# Editing a nanobody against a Lactobacillales acetyltransferase

The target is an acetyltransferase from Lactobacillales, or possibly one domain of it: MTAIAGYKRLNSVDASDKEALDEAIRNLFGKVGKEPFVTPIFNCDSGANIGVGNNFLANYNVTILDMAKVTMGNDVLIGPNTMISTLNHPITPKGRHDHLGIAHP

The starting binder is a nanobody, numbered sequentially along its chain: EVQLVESGGGVVQPGGSLRLSCAASGFTISSYPMYWYRQAAGIERELIASIMPDGTINYVDSVKGRFTISRDNSENTMYLQMNSLRAEDTGLYYCTALSFTRRGPGPPDVFYYWGQGTLVTVSS

Modelled complex:
């Protein structure tokens, strides 16, 4: 499954159908803990380089440019309009930037 | 009671235009993520456009440049202007609103409200 096919499917599920959302996220991300939540519209370069722990939440208009590995822990909240970029990609100046929140188990 | 009512669908020739409306009641549309979806017979439902509370707008590539999402907060109504229509745009068009509440590190409570849809047919 290509990244484009993966996030197109993710963006088309009913987000209140938790099982469908969980499946779409797991088919796109390389590693996913329990109970992920991603708000449409989401975009990424690969998906396979994204690893997240339990209770990952991304608000709307999040982009993860995962040309290199992006690893996040448990209980991470990503605010709206956030772009996460690896060192190999420019940061877009037009979006809002929030830092990653990490909580230990 | 939350309600979303789509209107403006119809039969149009290729290259034609239609404007869809999504009249909302029971909530203020500018406070929630709002989306347009479409579904052709036998095909998975497709998200095509979004408008966020902060005004951020997104389109999928297949409609970008041809469709325009907007809202009129005084009428509590969202719109989809569809230009340069193609046969593959045929389908049932839905508007949606997403509400979720996060009260801690666990998963949010999610409510996704759907209209009943308005049919768009592009045919010669």
């Amino acid at each position: 499954m290509t990244a484009i096919a993966g996030y197109k499917r993710l963006n088309s599920v009913d987000a209140s159908d938790k099982e469908a959302l969980d499946e779409a996220i797991r088919n796109l991300f390389g590693k996913v803990g329990k109970e992920p939540f991603v708000t449409p519209i989401f975009n990424c370069d690969s998906g396979a380089n994204i690893g997240v722990g339990n209770n990952f939440l991304a608000n709307y208009n999040v982009t993860i440019l995962d040309m290199a590995k992006v690893t996040m822990g448990n209980d991470v909240l990503i605010g709206p309009n956030t772009m996460i970029s690896t060192l190999n990609h420019p940061i877009t100046p037009k979006g809002r930037h929030d830092h990653l929140g990490i909580a230990h188990p | 009671e939350v309600q979303l009512v789509e209107s403006g669908g119809g039969v149009v020739q290729p290259g034609g235009s239609l404007r869809l409306s999504c009249a909302a009641s029971g909530f203020t549309i500018s406070s929630y993520p709002m989306y347009w979806y479409r579904q052709a017979a036998g095909i998975e439902r497709e998200l095509i456009a979004s408008i966020m509370p902060d005004g951020t707008i997104n389109y999928v590539d297949s409609v970008k440049g041809r469709f325009t999402i907007s809202r009129d907060n005084s009428e509590n109504t969202m719109y989809l202007q569809m230009n340069s229509l193609r046969a593959e745009d045929t389908g049932l068009y839905y508007c949606t609103a997403l509400s979720f509440t996060r009260r801690g590190p666990g998963p949010p409570d999610v409510f996704y409200y759907w209209g009943q849809g308005t049919l768009v047919t592009v045919s010669s």

Every structure and binding outcome here comes from computation rather than experiment.

## 1. D54G and G106A

Will the target be bound less tightly after the binder edits D54G and G106A? Yes, less tightly, the prediction says. Binder D54 in CDR2 originally rests against target Y60 and hydrogen-bonds to target N81, while G106 in CDR3 only grazes target N55. The variant cannot be placed reliably, so its contacts are unknown.

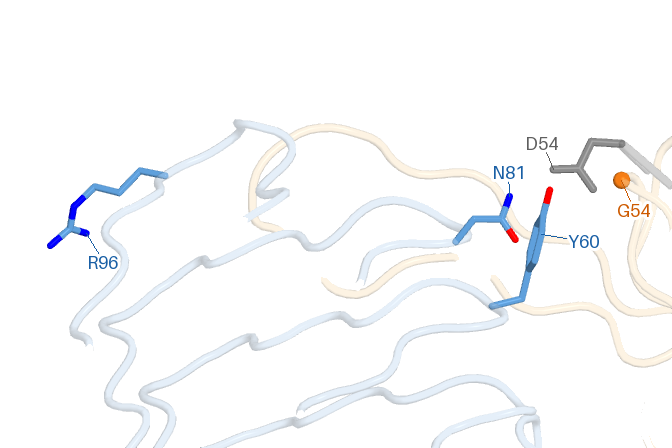
D54G beside target Y60, N81 and R96, with the old side chain gray, the new one orange and target residues blue. Here and below, any dashes link polar atoms that lie close in one sampled model; the description keeps to bonds found in a majority of the models.

## 2. D54G

What does D54G alone do to binding? It impairs predicted binding. The pose is again uncertain, but glycine has no side chain to offer target Y60 or N81, which plausibly explains the loss. The starting design stays.

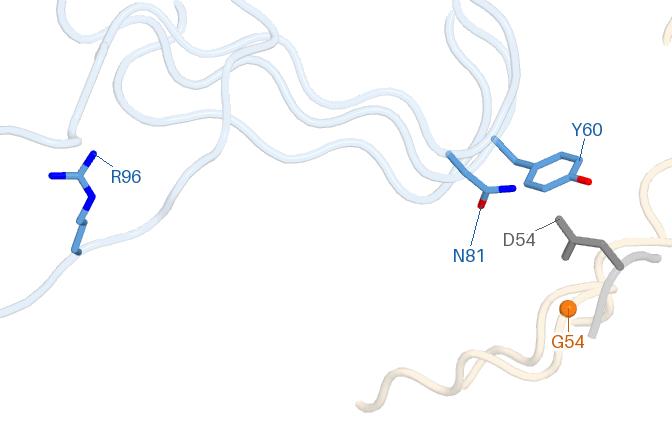
D54G with target Y60, N81 and R96.

## 3. Y35T and P105L

How should a variant with Y35T and P105L rank against the best design so far? About level in predicted binding. In CDR1, threonine gives up tyrosine's packing against target P40 and its hydrogen bond to that residue's backbone. In CDR3, leucine reaches target D75 and R96, where proline had no lasting contact. Loss and gain may cancel, and neither edit is kept.

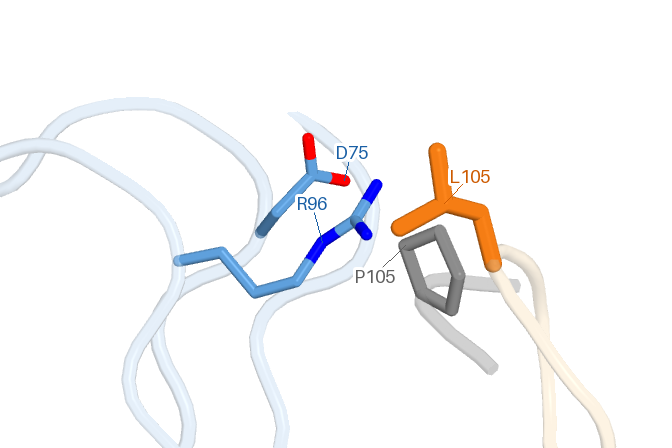
P105L with target D75 and R96.

## 4. Y112F

If the best design so far acquires Y112F, which way does binding move? Sharply upward, by prediction. Without its hydroxyl, this CDR3 ring still lies against target D14 and also meets A15. Binder R45 gains a hydrogen bond to the backbone of target S12. The ring may settle more comfortably, though these small changes hardly explain so large a gain. Y112F is carried forward.

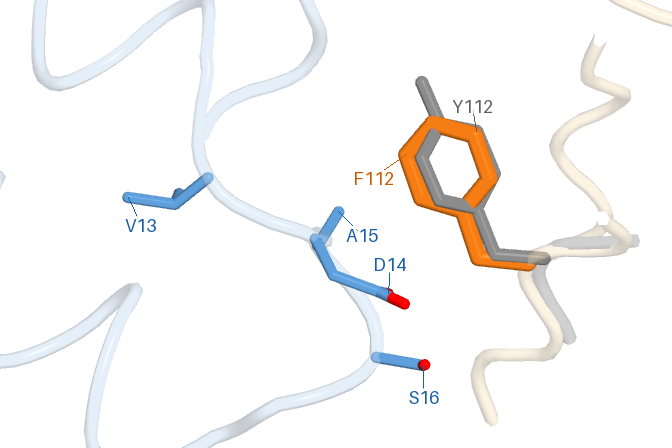
Y112F with target V13, D14, A15 and S16.

## 5. M52Q

Is the binder improved by M52Q? It appears not, as predicted binding hardly changes. Glutamine, similar in length to methionine, preserves this CDR2 position's contact with target Y60. Binder T56 adds a hydrogen bond to target N81 without evident benefit, so methionine stays.

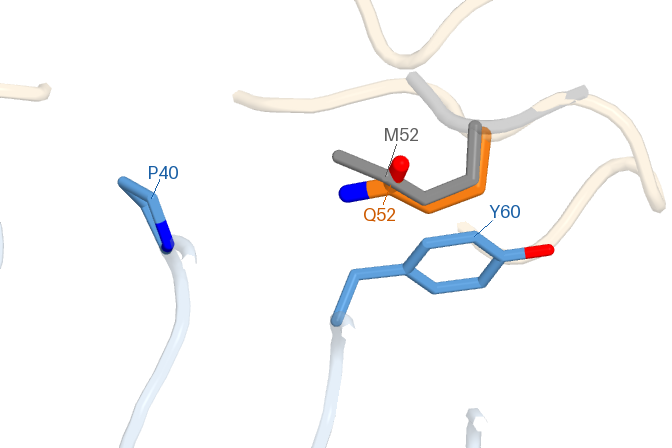
M52Q with target P40 and Y60.

## 6. F100H and F112Y

Will the target be held less tightly after F100H and F112Y? Yes, far less tightly in the model. Beforehand, binder F100 in CDR3 sits against target F37, and binder F112 against target D14 and A15. Afterward, no dependable pose emerges. F112Y reverses a large gain, so the histidine's share of the damage is unclear.

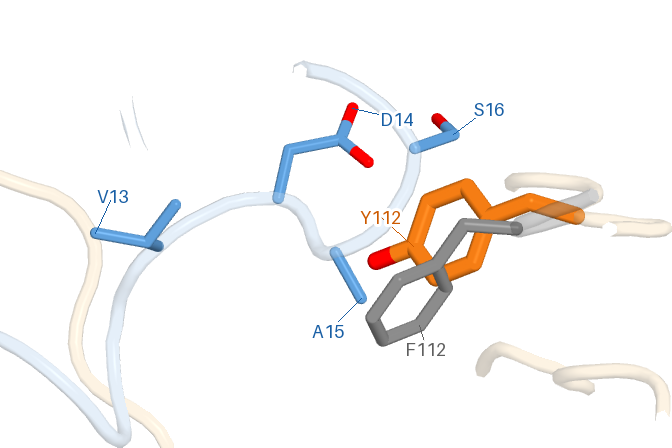
F112Y with target V13, D14, A15 and S16.

## 7. P53K

What does P53K do to binding? It is predicted to weaken it. The CDR2 proline nestles against target Y60, whereas lysine only brushes it. A compact, rigid ring probably suits that aromatic surface better than a flexible, charged chain, and it may also steady the loop. Proline stays.

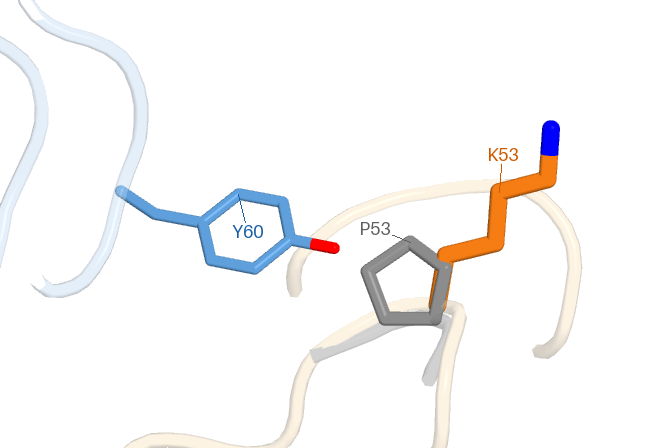
P53K with target Y60.

## 8. F100N and R102F

Where does a variant with F100N and R102F rank against the best design so far? Far below it in computed binding. Asparagine loses the contact with target F37. Nearby in CDR3, phenylalanine at 102 keeps arginine's contact with target L57 but misses L77. Binder L98 also leaves target T39, and binder F112 leaves target A15. Reduced nonpolar packing is a likely cause, though this pair cannot apportion blame.

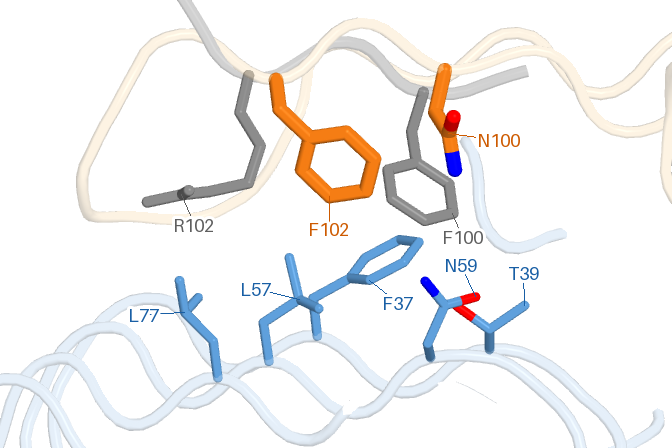
R102F and F100N with target F37, T39, L57, N59 and L77.

## 9. R102G

Which way would binding move with R102G? Steeply downward, the model suggests. Binder R102 lies across target L57 and L77, while glycine holds neither, and binder L98 slips off target T39. Although arginine is charged, its long hydrocarbon stem can cover leucines. Glycine removes that cover and may loosen CDR3 as well.

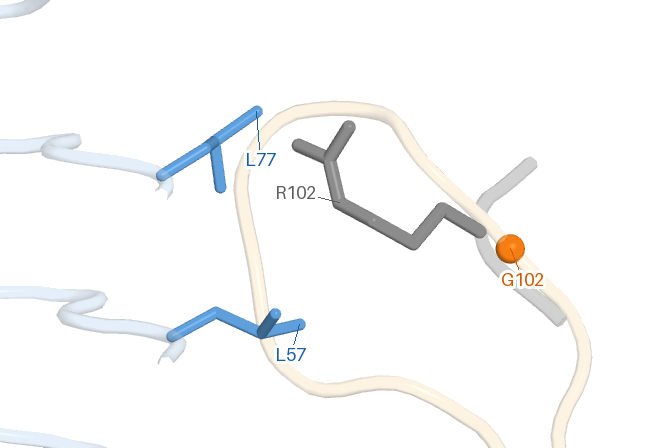
R102G with target L57 and L77.

## 10. F100G

Does F100G improve the binder? Apparently not: predicted binding becomes much worse. Removing the ring ends the contact with target F37, and binder L98 and R102 lose target T39 and L77, respectively. This single edit suggests that F100 both supplies aromatic packing and helps position its neighbors in the loop.

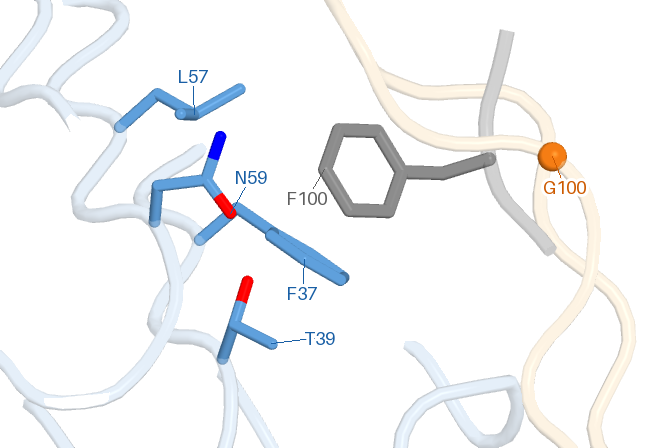
F100G with target F37, T39, L57 and N59.

## 11. F100Y and F112Y

Will binding be looser after F100Y and F112Y? Yes, it is expected to be much looser. Tyrosine at 100 trades packing against target F37 for a hydrogen bond to target N59. Tyrosine at 112 still meets target D14 and A15, but binder R45 loses its hydrogen bonds to target S12, and binder L98 loses target T39. The reversal at 112 could account for much of the drop.

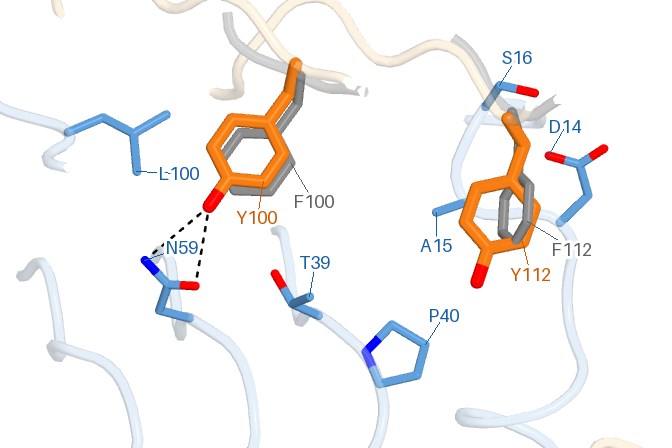
F112Y and F100Y with target residues including D14, A15, T39 and N59.

## 12. D54M

What effect does D54M have on binding? It severely impairs modelled binding. In the best design so far, binder D54 lies against target Y60 and hydrogen-bonds to both Y60 and N81. Methionine merely skims N81, and contacts with target S12, A15 and L77 disappear elsewhere. Together with D54G, this suggests that the site favors a short hydrogen-bond acceptor.

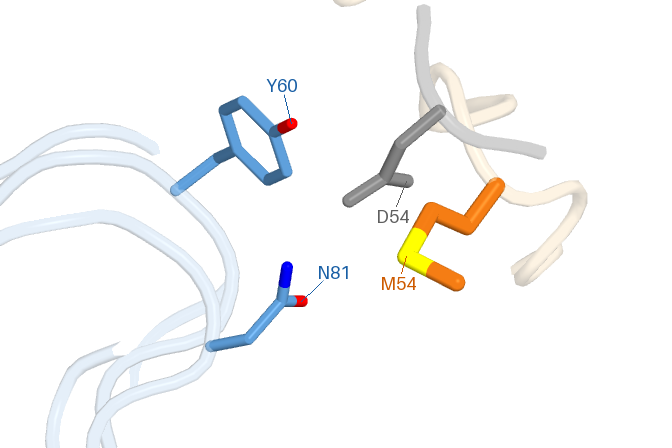
D54M with target Y60 and N81.

## 13. M52Q and G106R

How does a variant with M52Q and G106R compare with the best design so far? The two are predicted to bind about equally. Glutamine again keeps target Y60, and binder T56 bonds to target N81. Arginine at 106 finds no stable partner, where glycine had only a glancing contact with target N55 to lose. Neither edit is adopted.

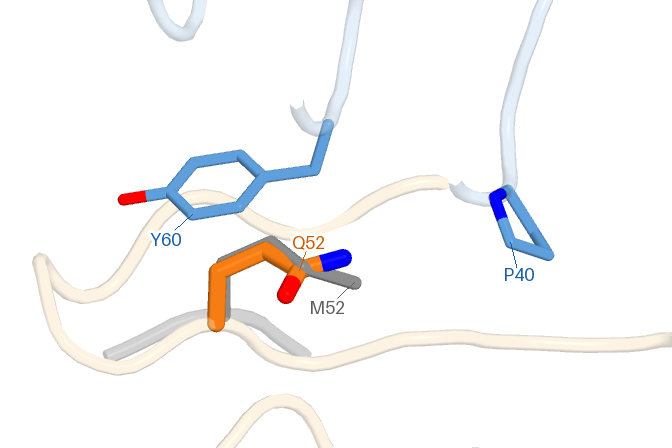
M52Q with target P40 and Y60.

## 14. F112Q

If the best design so far takes on F112Q, where does binding go? Probably nowhere, as the prediction stays flat. Glutamine exchanges ring packing on target D14 and A15 for a hydrogen bond to the A15 backbone, and binder L98 loses target T39. The polar bond seems to compensate for the ring, but F112 stays.

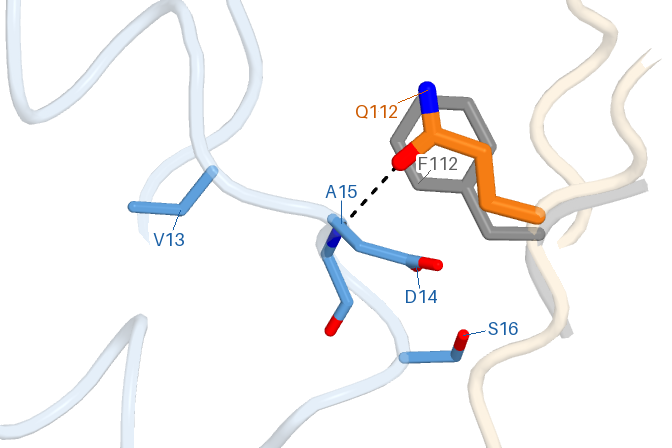
F112Q with target V13, D14, A15 and S16.

## 15. R103P and F112Q

Is the binder improved by R103P and F112Q? It seems not, with computed binding about unchanged. CDR3 position 103 has no lasting target contact as either residue. Q112 again replaces ring packing with a bond to the target A15 backbone, and its own backbone bonds to target S16. That may offset packing lost elsewhere on target T39, L77 and S16. Both edits are set aside.

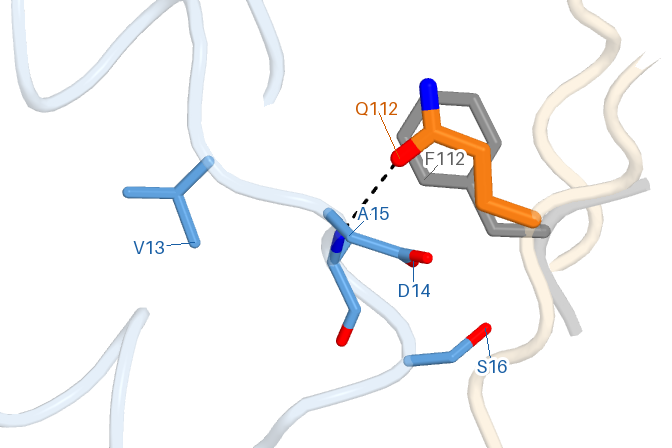
F112Q with target V13, D14, A15 and S16.

## 16. P105R and F112H

Will the target be bound less tightly after P105R and F112H? No, more tightly, according to the prediction. Where proline had no steady partner, binder R105 leans on target D75 and bonds through its backbone to target N55. Unlike proline, arginine has a backbone NH to donate. Binder H112 retains ring packing on target D14 and A15 while adding a hydrogen bond to the A15 backbone.

Either edit could drive the gain, and both are carried forward. Binder L98 loses target T39 here too, so that contact looks dispensable.

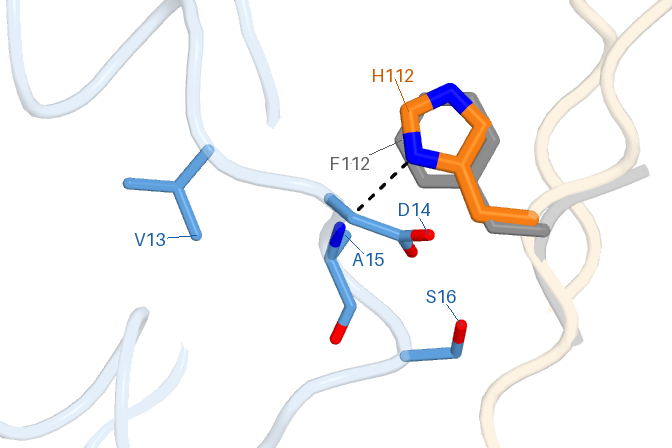
F112H with target V13, D14, A15 and S16.

## 17. M52Q

What does M52Q do to a binder carrying R105 and H112? It leaves predicted binding essentially unchanged. Contact with target Y60 persists, binder T56 engages target N61 and N81, and the H112 backbone bonds to target S16. In exchange, binder E44 loses its salt bridge to target R9, and some packing on target I41 and S16 goes. These shifts seem to balance, and M52 stays.

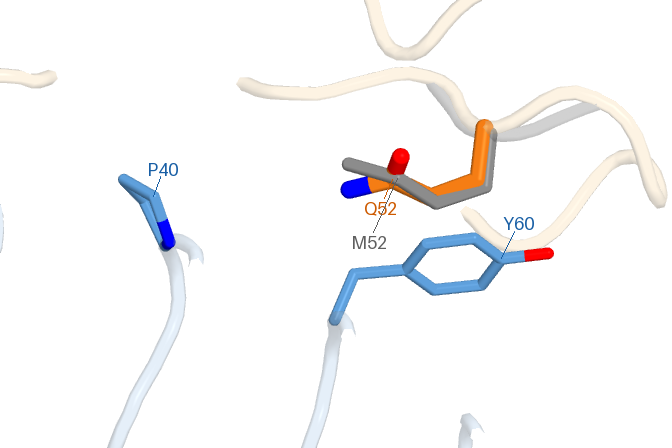
M52Q with target P40 and Y60.

## What this target wants

The best design overall is variant 16, which differs from the start by P105R and Y112H. It is predicted to bind far better than the start, with a confidently modelled interface.

Its sequence is: EVQLVESGGGVVQPGGSLRLSCAASGFTISSYPMYWYRQAAGIERELIASIMPDGTINYVDSVKGRFTISRDNSENTMYLQMNSLRAEDTGLYYCTALSFTRRGRGPPDVFHYWGQGTLVTVSS

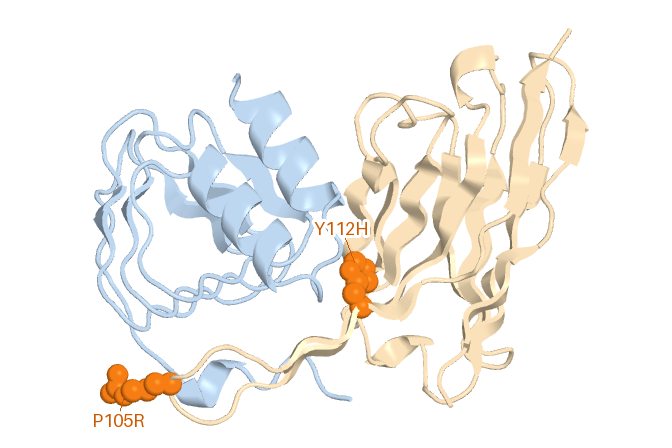
The final complex, with the target pale blue, the binder pale orange and the side chains that differ from the start as orange spheres.

In CDR3, the predictions favor phenylalanine at 100 against target F37 and L57. Every variant replacing it fares much worse, though only glycine is tested alone. They also favor keeping R102, although its contacts with the target's leucines are not evident in the final model. Avoid glycine at either position.

At binder 112, beside target D14 and A15, phenylalanine is strongly preferred to tyrosine, and glutamine does about as well as phenylalanine. The best predicted combination has histidine there, offering both a ring and a hydrogen bond, with arginine at 105 near target N55 and D75.

In CDR2, the predictions favor compact P53 against target Y60 and short, polar D54 bonding to target Y60 and N81. Avoid lysine at 53 and glycine or methionine at 54. Position 52 accepts methionine or glutamine, and 103 and 106 appear tolerant in the pairs tried. Framework residues Y37, R45 and L47 also hold the target around N11 and S12 in the model, but no edit tests their importance.